# Design review: a minibinder for Paceibacterota flavodoxin

The target is flavodoxin from a Paceibacterota bacterium.

Target sequence: MKNLLIYGTLTGNTENVAQQIKTLVEESAKELEIKNINQTSIADISAVENLLIVASSTWDDGLPCSDMADFLEESAQDLPDLAGKKLAFFGCGDSNYVQFCKAVDILEETFTKKGGEKICNSLKIDGYVEDEGNQEKIKNFAKEITQSL

Starting binder sequence: SRSREQEELVRSLSDDDADRTLRIVRAAMARVRAVEEAGGDDADAQIDAIKAEALDQVRAVLADVGLTDGELTSFFEFLMRSPF

The predicted pose of the binder on its target:
């Protein structure tokens, strides 16, 4: 697969954003496969030829959701060399909490250590996905992704 | 993760129950944050009152879920320290 988005979600908000990004990317005649992290293997990540997007909501005082945290604990040491690949990151949180979207920062650190080039600013959704400000952020993020494909 | 049991509870809720619960918690957290930023001698008491009101509201939303009082309180505290 050329472009892959892997996500961890608890209440479906991060999955919702992932679906919106996929739709927007495909409206520009580009391809993006999305997978829940609990259905993602190291082989799937190794098969990425161009772009890897990694996403999680932030839970438990700044950590990714449990499915993503489990993947990182069990499999991060087995991540392939990502040199030559493009990276992008996003997640959902609430700025009334001190650890606003800290999971995104964790994902950035984890995956950029393996190489790859972060191609745009990370998307941090504050509060409700459906809010107008967040919808604009999603559209801008997908535009930057599409321009790099 | 130590929070996996609480996450399983979130996943088990109907969409309506989950949405109503998280809206209550988010509103409560915004009020708590505002009290913390304002400061004052009675901030702890105000925060306790906000949390008690929010917990009562969540109890009403989740009345049919079959949680004990302890389970409900633990779930509420999980949500109050975790963004959605």
């Amino acid at each position: 697969m050329k472009n892959l988005l892997i996500y961890g979600t608890l209440t479906g908000n991060t999955e919702n954003v992932a679906q919106q990004i996929k739709t927007l990317v495909e409206e520009s005649a580009k391809e993006l496969e999305i997978k829940n992290i609990n259905q993602t293997s190291i082989a799937d990540i190794s098969a990425v030829e161009n772009l890897l997007i990694v996403a999680s909501s932030t839970w438990d005082d700044g950590l990714p959701c449990s499915d993503m945290a489990d993947f990182l604990e069990e499999s991060a040491q087995d991540l392939p060399d990502l040199a030559g690949k493009k990276l992008a990151f996003f997640g959902c949180g609430d700025s009334n909490y001190v650890q606003f979207c800290k999971a995104v920062d964790i994902l950035e650190e984890t995956f950029t250590k393996k190489g790859g080039e972060k191609i745009c600013n990370s998307l941090k959704i504050d509060g409700y996905v459906e809010d107008e400000g967040n919808q604009e952020k999603i559209k801008n993020f997908a535009k930057e992704i599409t321009q790099s494909l | 993760s130590r929070s996996r049991e609480q996450e399983e509870l979130v996943r088990s809720l109907s969409d309506d129950d989950a949405d109503r619960t998280l809206r209550i918690v988010r509103a409560a957290m915004a009020r708590v944050r505002a009290v913390e930023e304002a400061g004052g001698d009675d901030a702890d008491a105000q925060i306790d009152a906000i949390k008690a009101e929010a917990l009562d509201q969540v109890r009403a939303v989740l009345a049919d879920v079959g949680l004990t009082d302890g389970e409900l309180t633990s779930f509420f505290e999980f949500l109050m320290r975790s963004p959605f």

All structures and binding effects described here are computed predictions, with no experimental measurement behind them.

## The first helix and the Asp94 loop

The first design changes arginine 4 to tyrosine in the binder's first helix, where the arginine forms salt bridges with target Asp67 and Asp70. Predicted affinity is essentially unchanged, and the starting binder remains the parent sequence. The tyrosine packs against target Ser66 and Asp70 and hydrogen bonds to the latter. Binder Arg2 also pairs with target Asp70 and Glu73, perhaps making up for the lost charge.

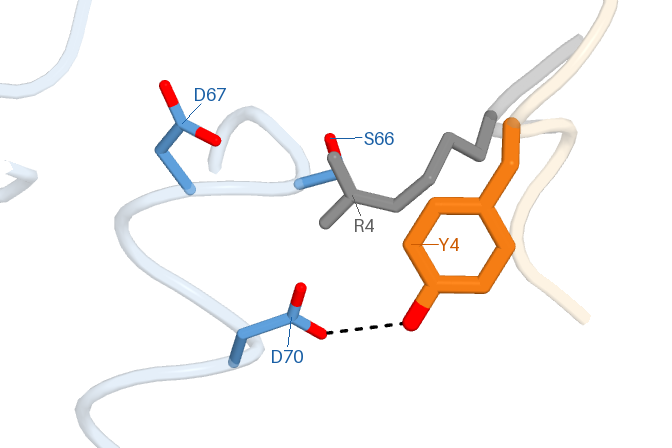
Arginine 4 to tyrosine near Ser66, Asp67 and Asp70, with the old side chain gray, the new one orange and target residues blue. Here and below, any dashes link polar atoms that lie close in one sampled model; the text follows the consensus of the predictions, so the two can differ.

Next come methionine 29 to arginine and proline 83 to glutamate. Met29, in the binder's second helix, rests on target Asn96 and Tyr97, while Pro83, in its C-terminal tail, lies against Thr58, Gly93, Asp94 and Tyr97. Predicted affinity is much higher, and this design becomes the parent sequence.

Arg29 forms a salt bridge with target Asp94. Glu83 keeps the proline's packing, reaches target Phe100, hydrogen bonds to the backbone of Asp94 and Cys101, and pairs its own backbone with that of Thr58. A carboxylate is well suited to backbone amides, though either mutation could account for the gain.

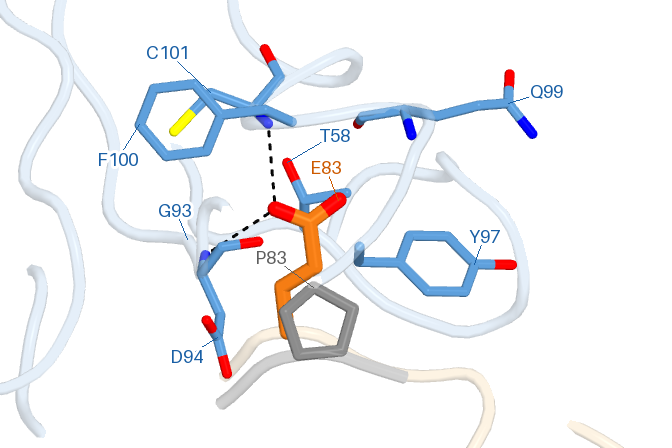
Proline 83 to glutamate among target Thr58, Gly93, Asp94, Tyr97, Phe100 and Cys101.

## The fourth helix, the tail and their partners

Glutamate 77 to asparagine alters a residue in the binder's fourth helix that has no persistent contact with the target. Predicted affinity holds level, so the parent sequence stays. The asparagine also makes no lasting contact, which probably explains the indifference.

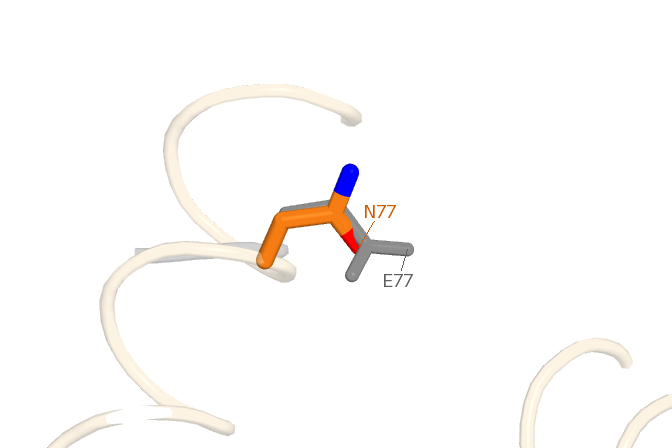
Glutamate 77 to asparagine, with no target residue near enough to draw.

At the binder's C-terminus, the mutation is phenylalanine 84 to tyrosine. The phenylalanine packs against target Trp59, and its backbone hydrogen bonds to Asn13 and the backbone of Thr58. This design has much lower predicted affinity and is dropped. Tyrosine keeps all of these contacts, so they do not explain the loss.

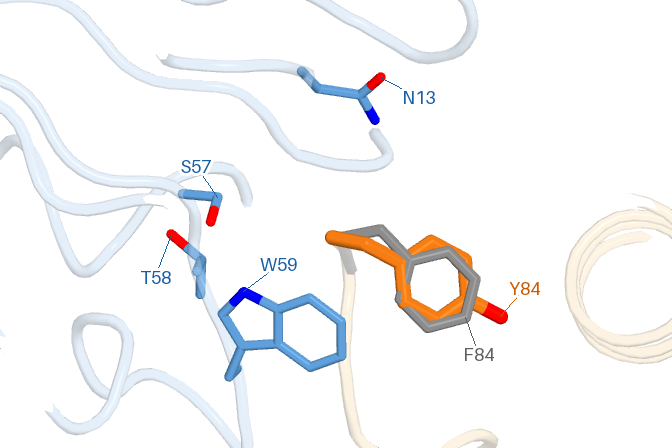
Phenylalanine 84 to tyrosine beside target Asn13, Thr58 and Trp59.

Another design combines glutamate 7 to aspartate with phenylalanine 84 to histidine, again replacing the ring against target Trp59. Glu7, in the first helix, touches target Leu10, Cys65 and Ser66 and hydrogen bonds to the serine's side chain and backbone. Predicted affinity is far lower than for the parent sequence. Asp7 retains the Ser66 bonds without reaching Cys65, His84 loses the Asn13 bond, and binder Arg29 leaves Asp94. This design alone cannot separate the mutations' effects.

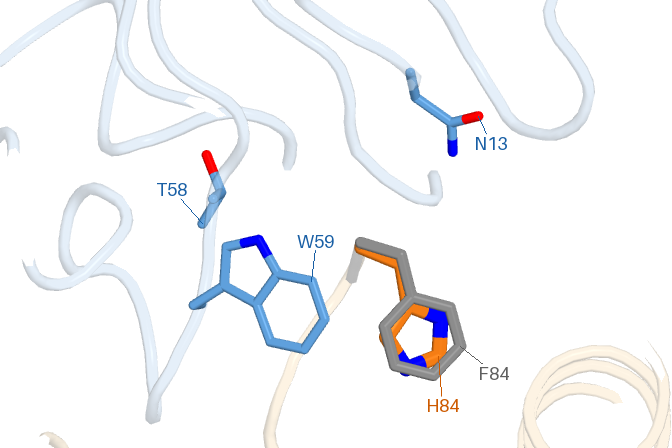
Phenylalanine 84 to histidine near target Asn13, Thr58 and Trp59.

Arginine 26 to proline is paired with arginine 81 to alanine. Arg26, in the second helix, lies on target Gly127 and Tyr128. Arg81, in the fourth, packs against Asp60 and Asp61, with a salt bridge to the former and a backbone bond to the latter. The result is much lower predicted affinity. Pro26 only grazes target Asp94, and Ala81 makes just backbone bonds, to Asp61 and Tyr97. Both the lost salt bridge and proline's tendency to distort a helix could contribute.

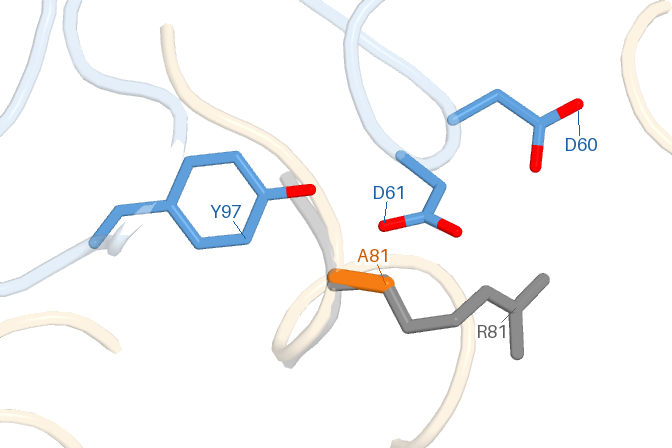
Arginine 81 to alanine near target Asp60, Asp61 and Tyr97.

Serine 3 to tyrosine and arginine 81 to histidine both replace binder residues bonded to target Asp60, the serine from the N-terminal loop. Predicted affinity ends up far lower. Tyr3 keeps the hydrogen bond and adds packing, but His81 retains only the backbone bond to Asp61. A short, mostly uncharged histidine may serve these aspartates poorly, although the tyrosine's effect is not isolated.

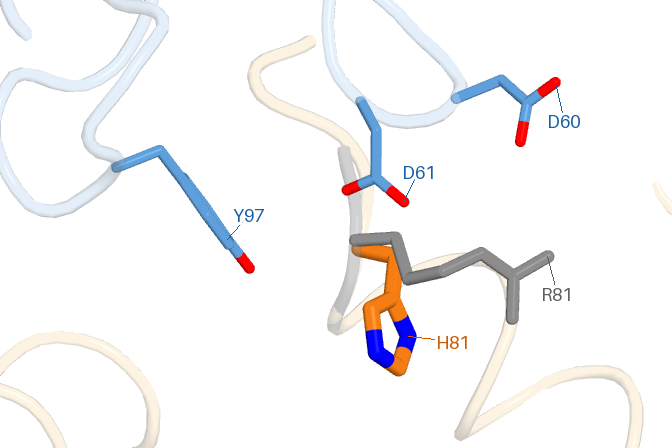
Arginine 81 to histidine beside target Asp60, Asp61 and Tyr97.

The following design carries alanine 30 to phenylalanine and arginine 81 to leucine. Ala30, in the second helix, just brushes target Asn96, while Arg81 holds Asp60 and Asp61. Here predicted affinity is much lower. Phe30 packs against Asn96, and Leu81 makes only backbone bonds, to Asp61 and Tyr97. The lost Asp60 salt bridge is becoming a common suspect, but always alongside another mutation.

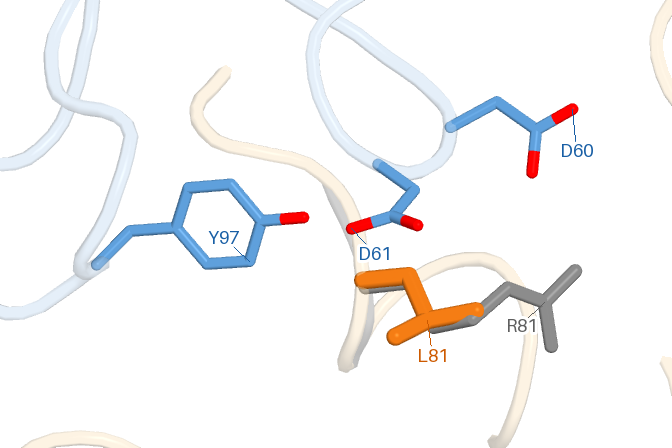
Arginine 81 to leucine near target Asp60, Asp61 and Tyr97.

## Around Asp70, Thr11 and the Asp94 loop

Arginine 4 to glutamate comes with arginine 33 to tryptophan. In the parent sequence, Arg4 pairs with target Asp70, and Arg33 rests on Asn96. Predicted affinity is lower, and neither mutation is kept. Trp33 packs against target Asn96 and Val98, while Glu4 puts a negative charge near Asp70. Since neutral tyrosine is tolerated at position 4, repulsion is a likelier cause than the missing salt bridge, though the tryptophan may also matter.

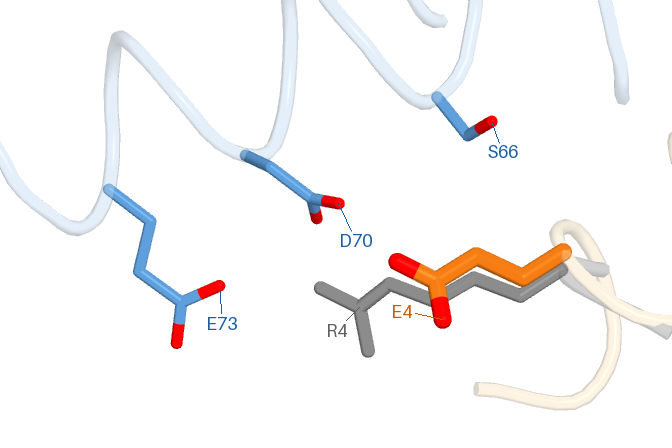
Arginine 4 to glutamate near target Ser66, Asp70 and Glu73.

Glutamate 83 to arginine replaces the tail residue that bonds to the backbone of target Thr58, Asp94 and Cys101. With this mutation alone, predicted affinity is far lower. The binder has no reliably modelled placement, so new contacts cannot be described. Arginine is larger and donates hydrogen bonds through its side chain, probably a poor match for a pocket that accommodates a carboxylate.

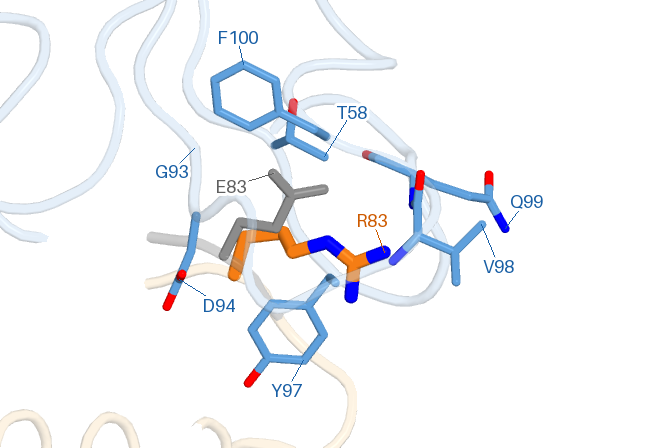
Glutamate 83 to arginine with target Thr58, Gly93, Asp94, Tyr97 and Phe100.

In the second helix, leucine 22 to aspartate changes a side chain that packs against target Thr11. Lower predicted affinity follows. The aspartate leaves Thr11 and only skims Tyr128, and binder Phe84 loses its bond to Asn13. A short, charged group probably cannot replace the leucine's nonpolar packing.

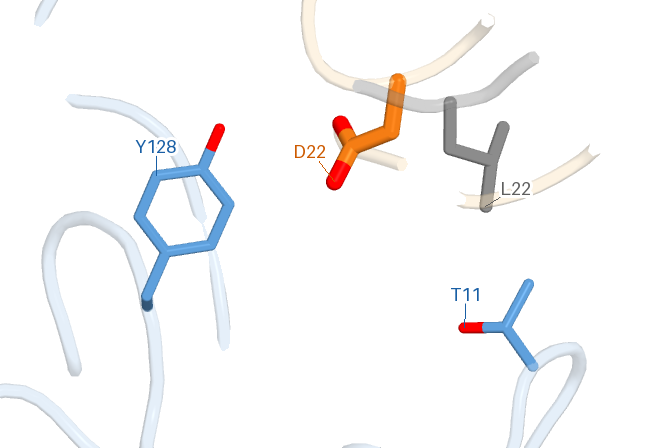
Leucine 22 to aspartate near target Thr11 and Tyr128.

Arginine 29 to tyrosine and arginine 81 to tryptophan replace the binder's salt-bridge partners for target Asp94 and Asp60, respectively. The pair gives much lower predicted affinity. How this design sits on the target is too uncertain to assign contacts. Exchanging positive charges for bulky rings plausibly suits this acidic surface badly.

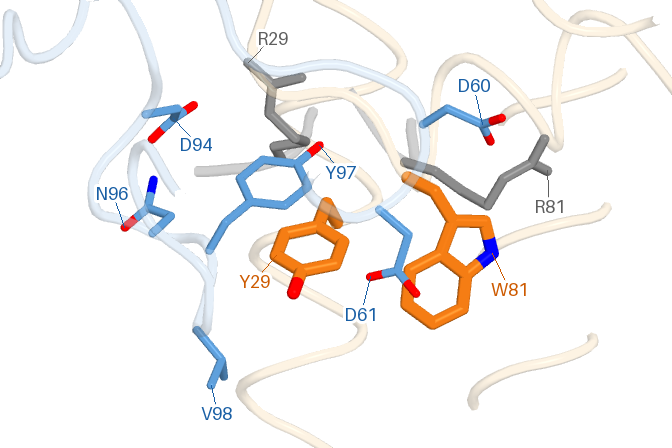
Arginine 81 to tryptophan and arginine 29 to tyrosine, with target Asp60, Asp61, Asp94 and Tyr97.

Arginine 23 to tryptophan accompanies phenylalanine 84 to glutamine. Arg23, in the second helix, packs against target Tyr128, and Phe84 against Trp59. Predicted affinity is about the same, leaving the parent sequence in place. Trp23 makes only marginal contact with Tyr128, Gln84 preserves the phenylalanine's contacts, and binder Arg29 shifts from Asp94 to Asn96. An aromatic ring therefore seems dispensable at position 84, at least alongside Trp23.

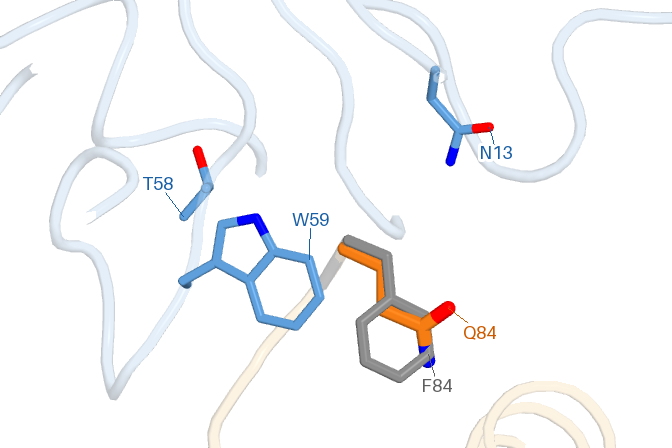
Phenylalanine 84 to glutamine beside target Asn13, Thr58 and Trp59.

Arginine 29 to lysine and alanine 30 to serine alter neighboring binder residues, one paired with target Asp94 and the other grazing Asn96. Predicted affinity comes out far lower. Lys29 keeps the salt bridge and packs against Tyr97, while Ser30 hydrogen bonds to Asn96. Binder Phe84 loses its Asn13 bond, but the contacts offer no clear explanation for so large a drop.

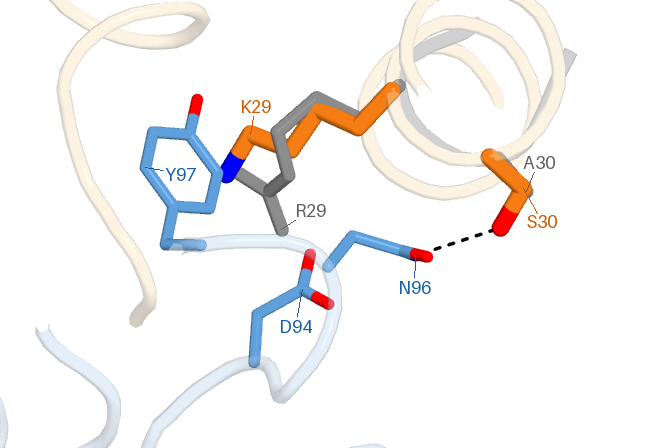
Arginine 29 to lysine and alanine 30 to serine, with target Asp94, Asn96 and Tyr97.

## The Leu10 and Ser66 patch

Glutamate 7 to glutamine is combined with glutamate 83 to serine. Glu7 bonds to target Ser66, and Glu83 to the backbone of Asp94 and Cys101. Much lower predicted affinity results. Gln7 keeps the Ser66 bonds and touches Trp59. Ser83 bonds to the backbone of Thr58 but loses the Asp94 and Cys101 bonds and the Phe100 packing. Its shorter reach is the likelier cause, though the mutations are not separated.

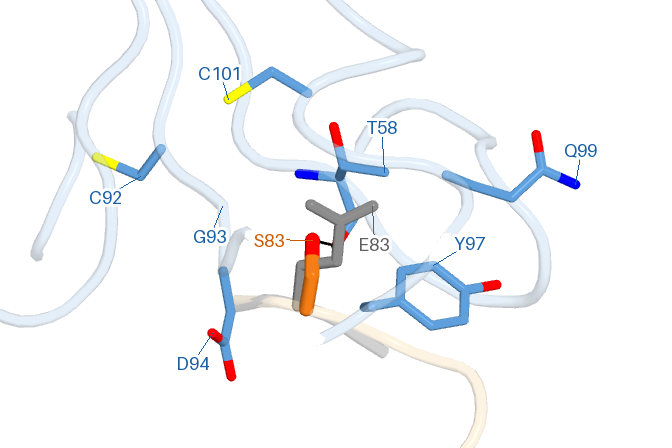
Glutamate 83 to serine among target Thr58, Gly93, Asp94, Tyr97 and Cys101.

Glutamate 7 to lysine and arginine 23 to leucine change residues that touch target Leu10, Cys65 and Ser66, and target Tyr128, respectively. Predicted affinity is far lower, with no dependable model of the bound arrangement. Lysine may fit poorly beside Leu10, or Leu23 may disturb the Tyr128 contact, but neither idea can be checked.

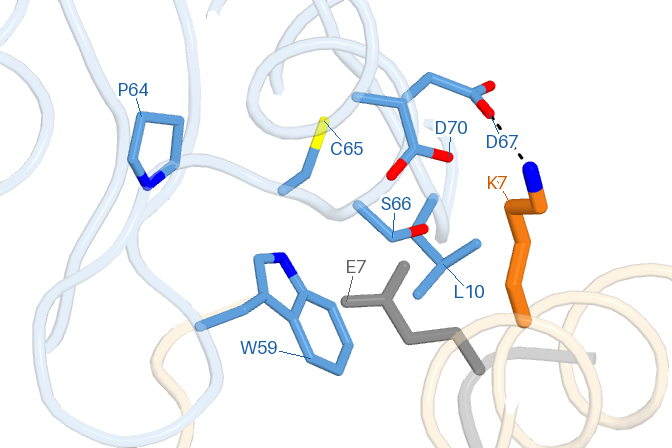
Glutamate 7 to lysine near target Leu10, Trp59, Cys65 and Ser66.

Glutamate 7 to aspartate, at the same patch, now appears with valine 32 to isoleucine, at a second-helix position with no lasting target contact. Predicted affinity is higher, and both mutations enter the parent sequence.

Asp7 keeps the Leu10 packing and Ser66 bonds, while Ile32 still makes no steady contact. Binder Met80 and Ser82 gain backbone bonds to target Tyr97, and Arg81 to Asp60, although Arg29 loses its Asp94 salt bridge. Ile32 might help through the binder's internal packing, but credit cannot be assigned. The result also points toward His84 as the liability in the earlier Asp7 design.

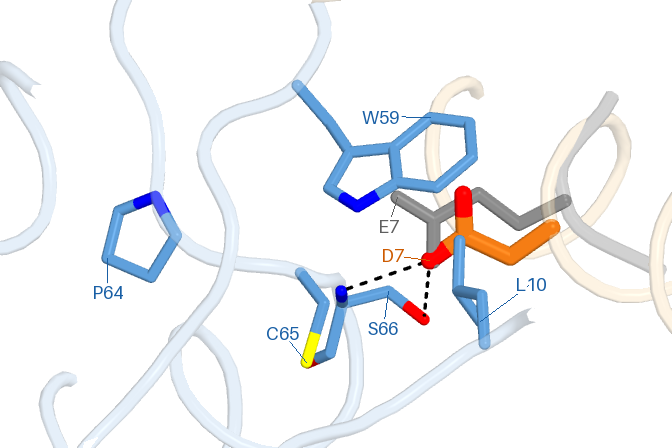
Glutamate 7 to aspartate beside target Leu10, Cys65 and Ser66.

Aspartate 7 to isoleucine then replaces the side chain that packs against target Leu10 and hydrogen bonds to Ser66. This design has higher predicted affinity and is carried forward. Ile7 packs against both residues without hydrogen bonding. Binder Arg11 picks up a bond to Ser66 and Ser3 one to Asp60, while Met80 and Ser82 lose theirs to Tyr97. A branched, nonpolar side chain probably suits Leu10 and avoids the cost of partly burying a charge.

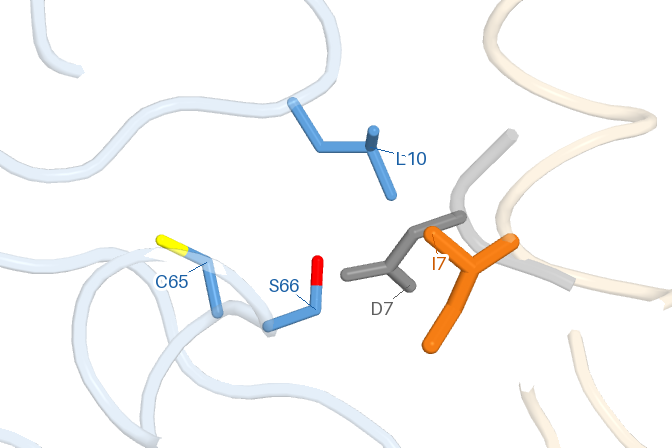
Aspartate 7 to isoleucine with target Leu10, Cys65 and Ser66.

## The whole interface

This design is the best overall, with a confidently modelled interface and much higher predicted affinity than the starting binder. It differs from the start at Ile7, Arg29, Ile32 and Glu83.

Final binder sequence: SRSREQIELVRSLSDDDADRTLRIVRAARARIRAVEEAGGDDADAQIDAIKAEALDQVRAVLADVGLTDGELTSFFEFLMRSEF

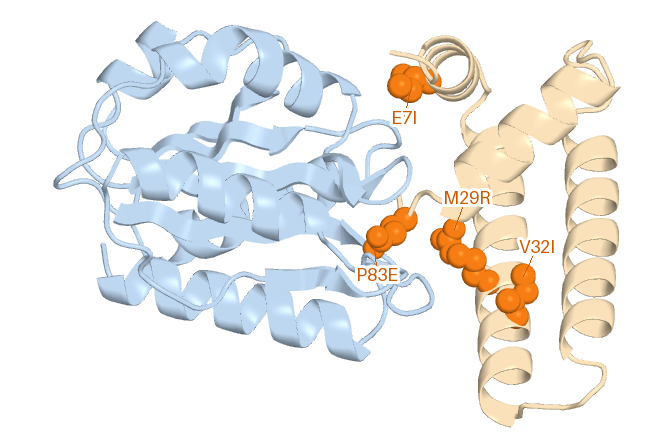
The final complex, with the target pale blue, the binder pale orange and side chains that differ from the start as orange spheres.

The predictions favor glutamate at binder position 83, long enough to reach the backbone of target Asp94 and Cys101. They also favor nonpolar packing from Ile7 against target Leu10 and from Leu22 against Thr11. Phenylalanine at 84, against target Trp59, is preferred to tyrosine and probably histidine, although glutamine may be tolerated.

Arginine looks useful at binder position 81, facing target Asp60, and at 29, facing Asp94. Neither is tested alone, and some designs fare well without the Asp94 salt bridge. Binder Arg11 against target Asp67, and Arg23 and Arg26 against Tyr128, also contribute contacts, while positions 4 and 77 tolerate the neutral replacements tried.

The predictions argue most directly against arginine at binder position 83, tyrosine at 84 and aspartate at 22. On weaker evidence, they discourage replacing Arg81, shortening Glu83, putting proline in the second helix and placing a negative charge beside target Asp70.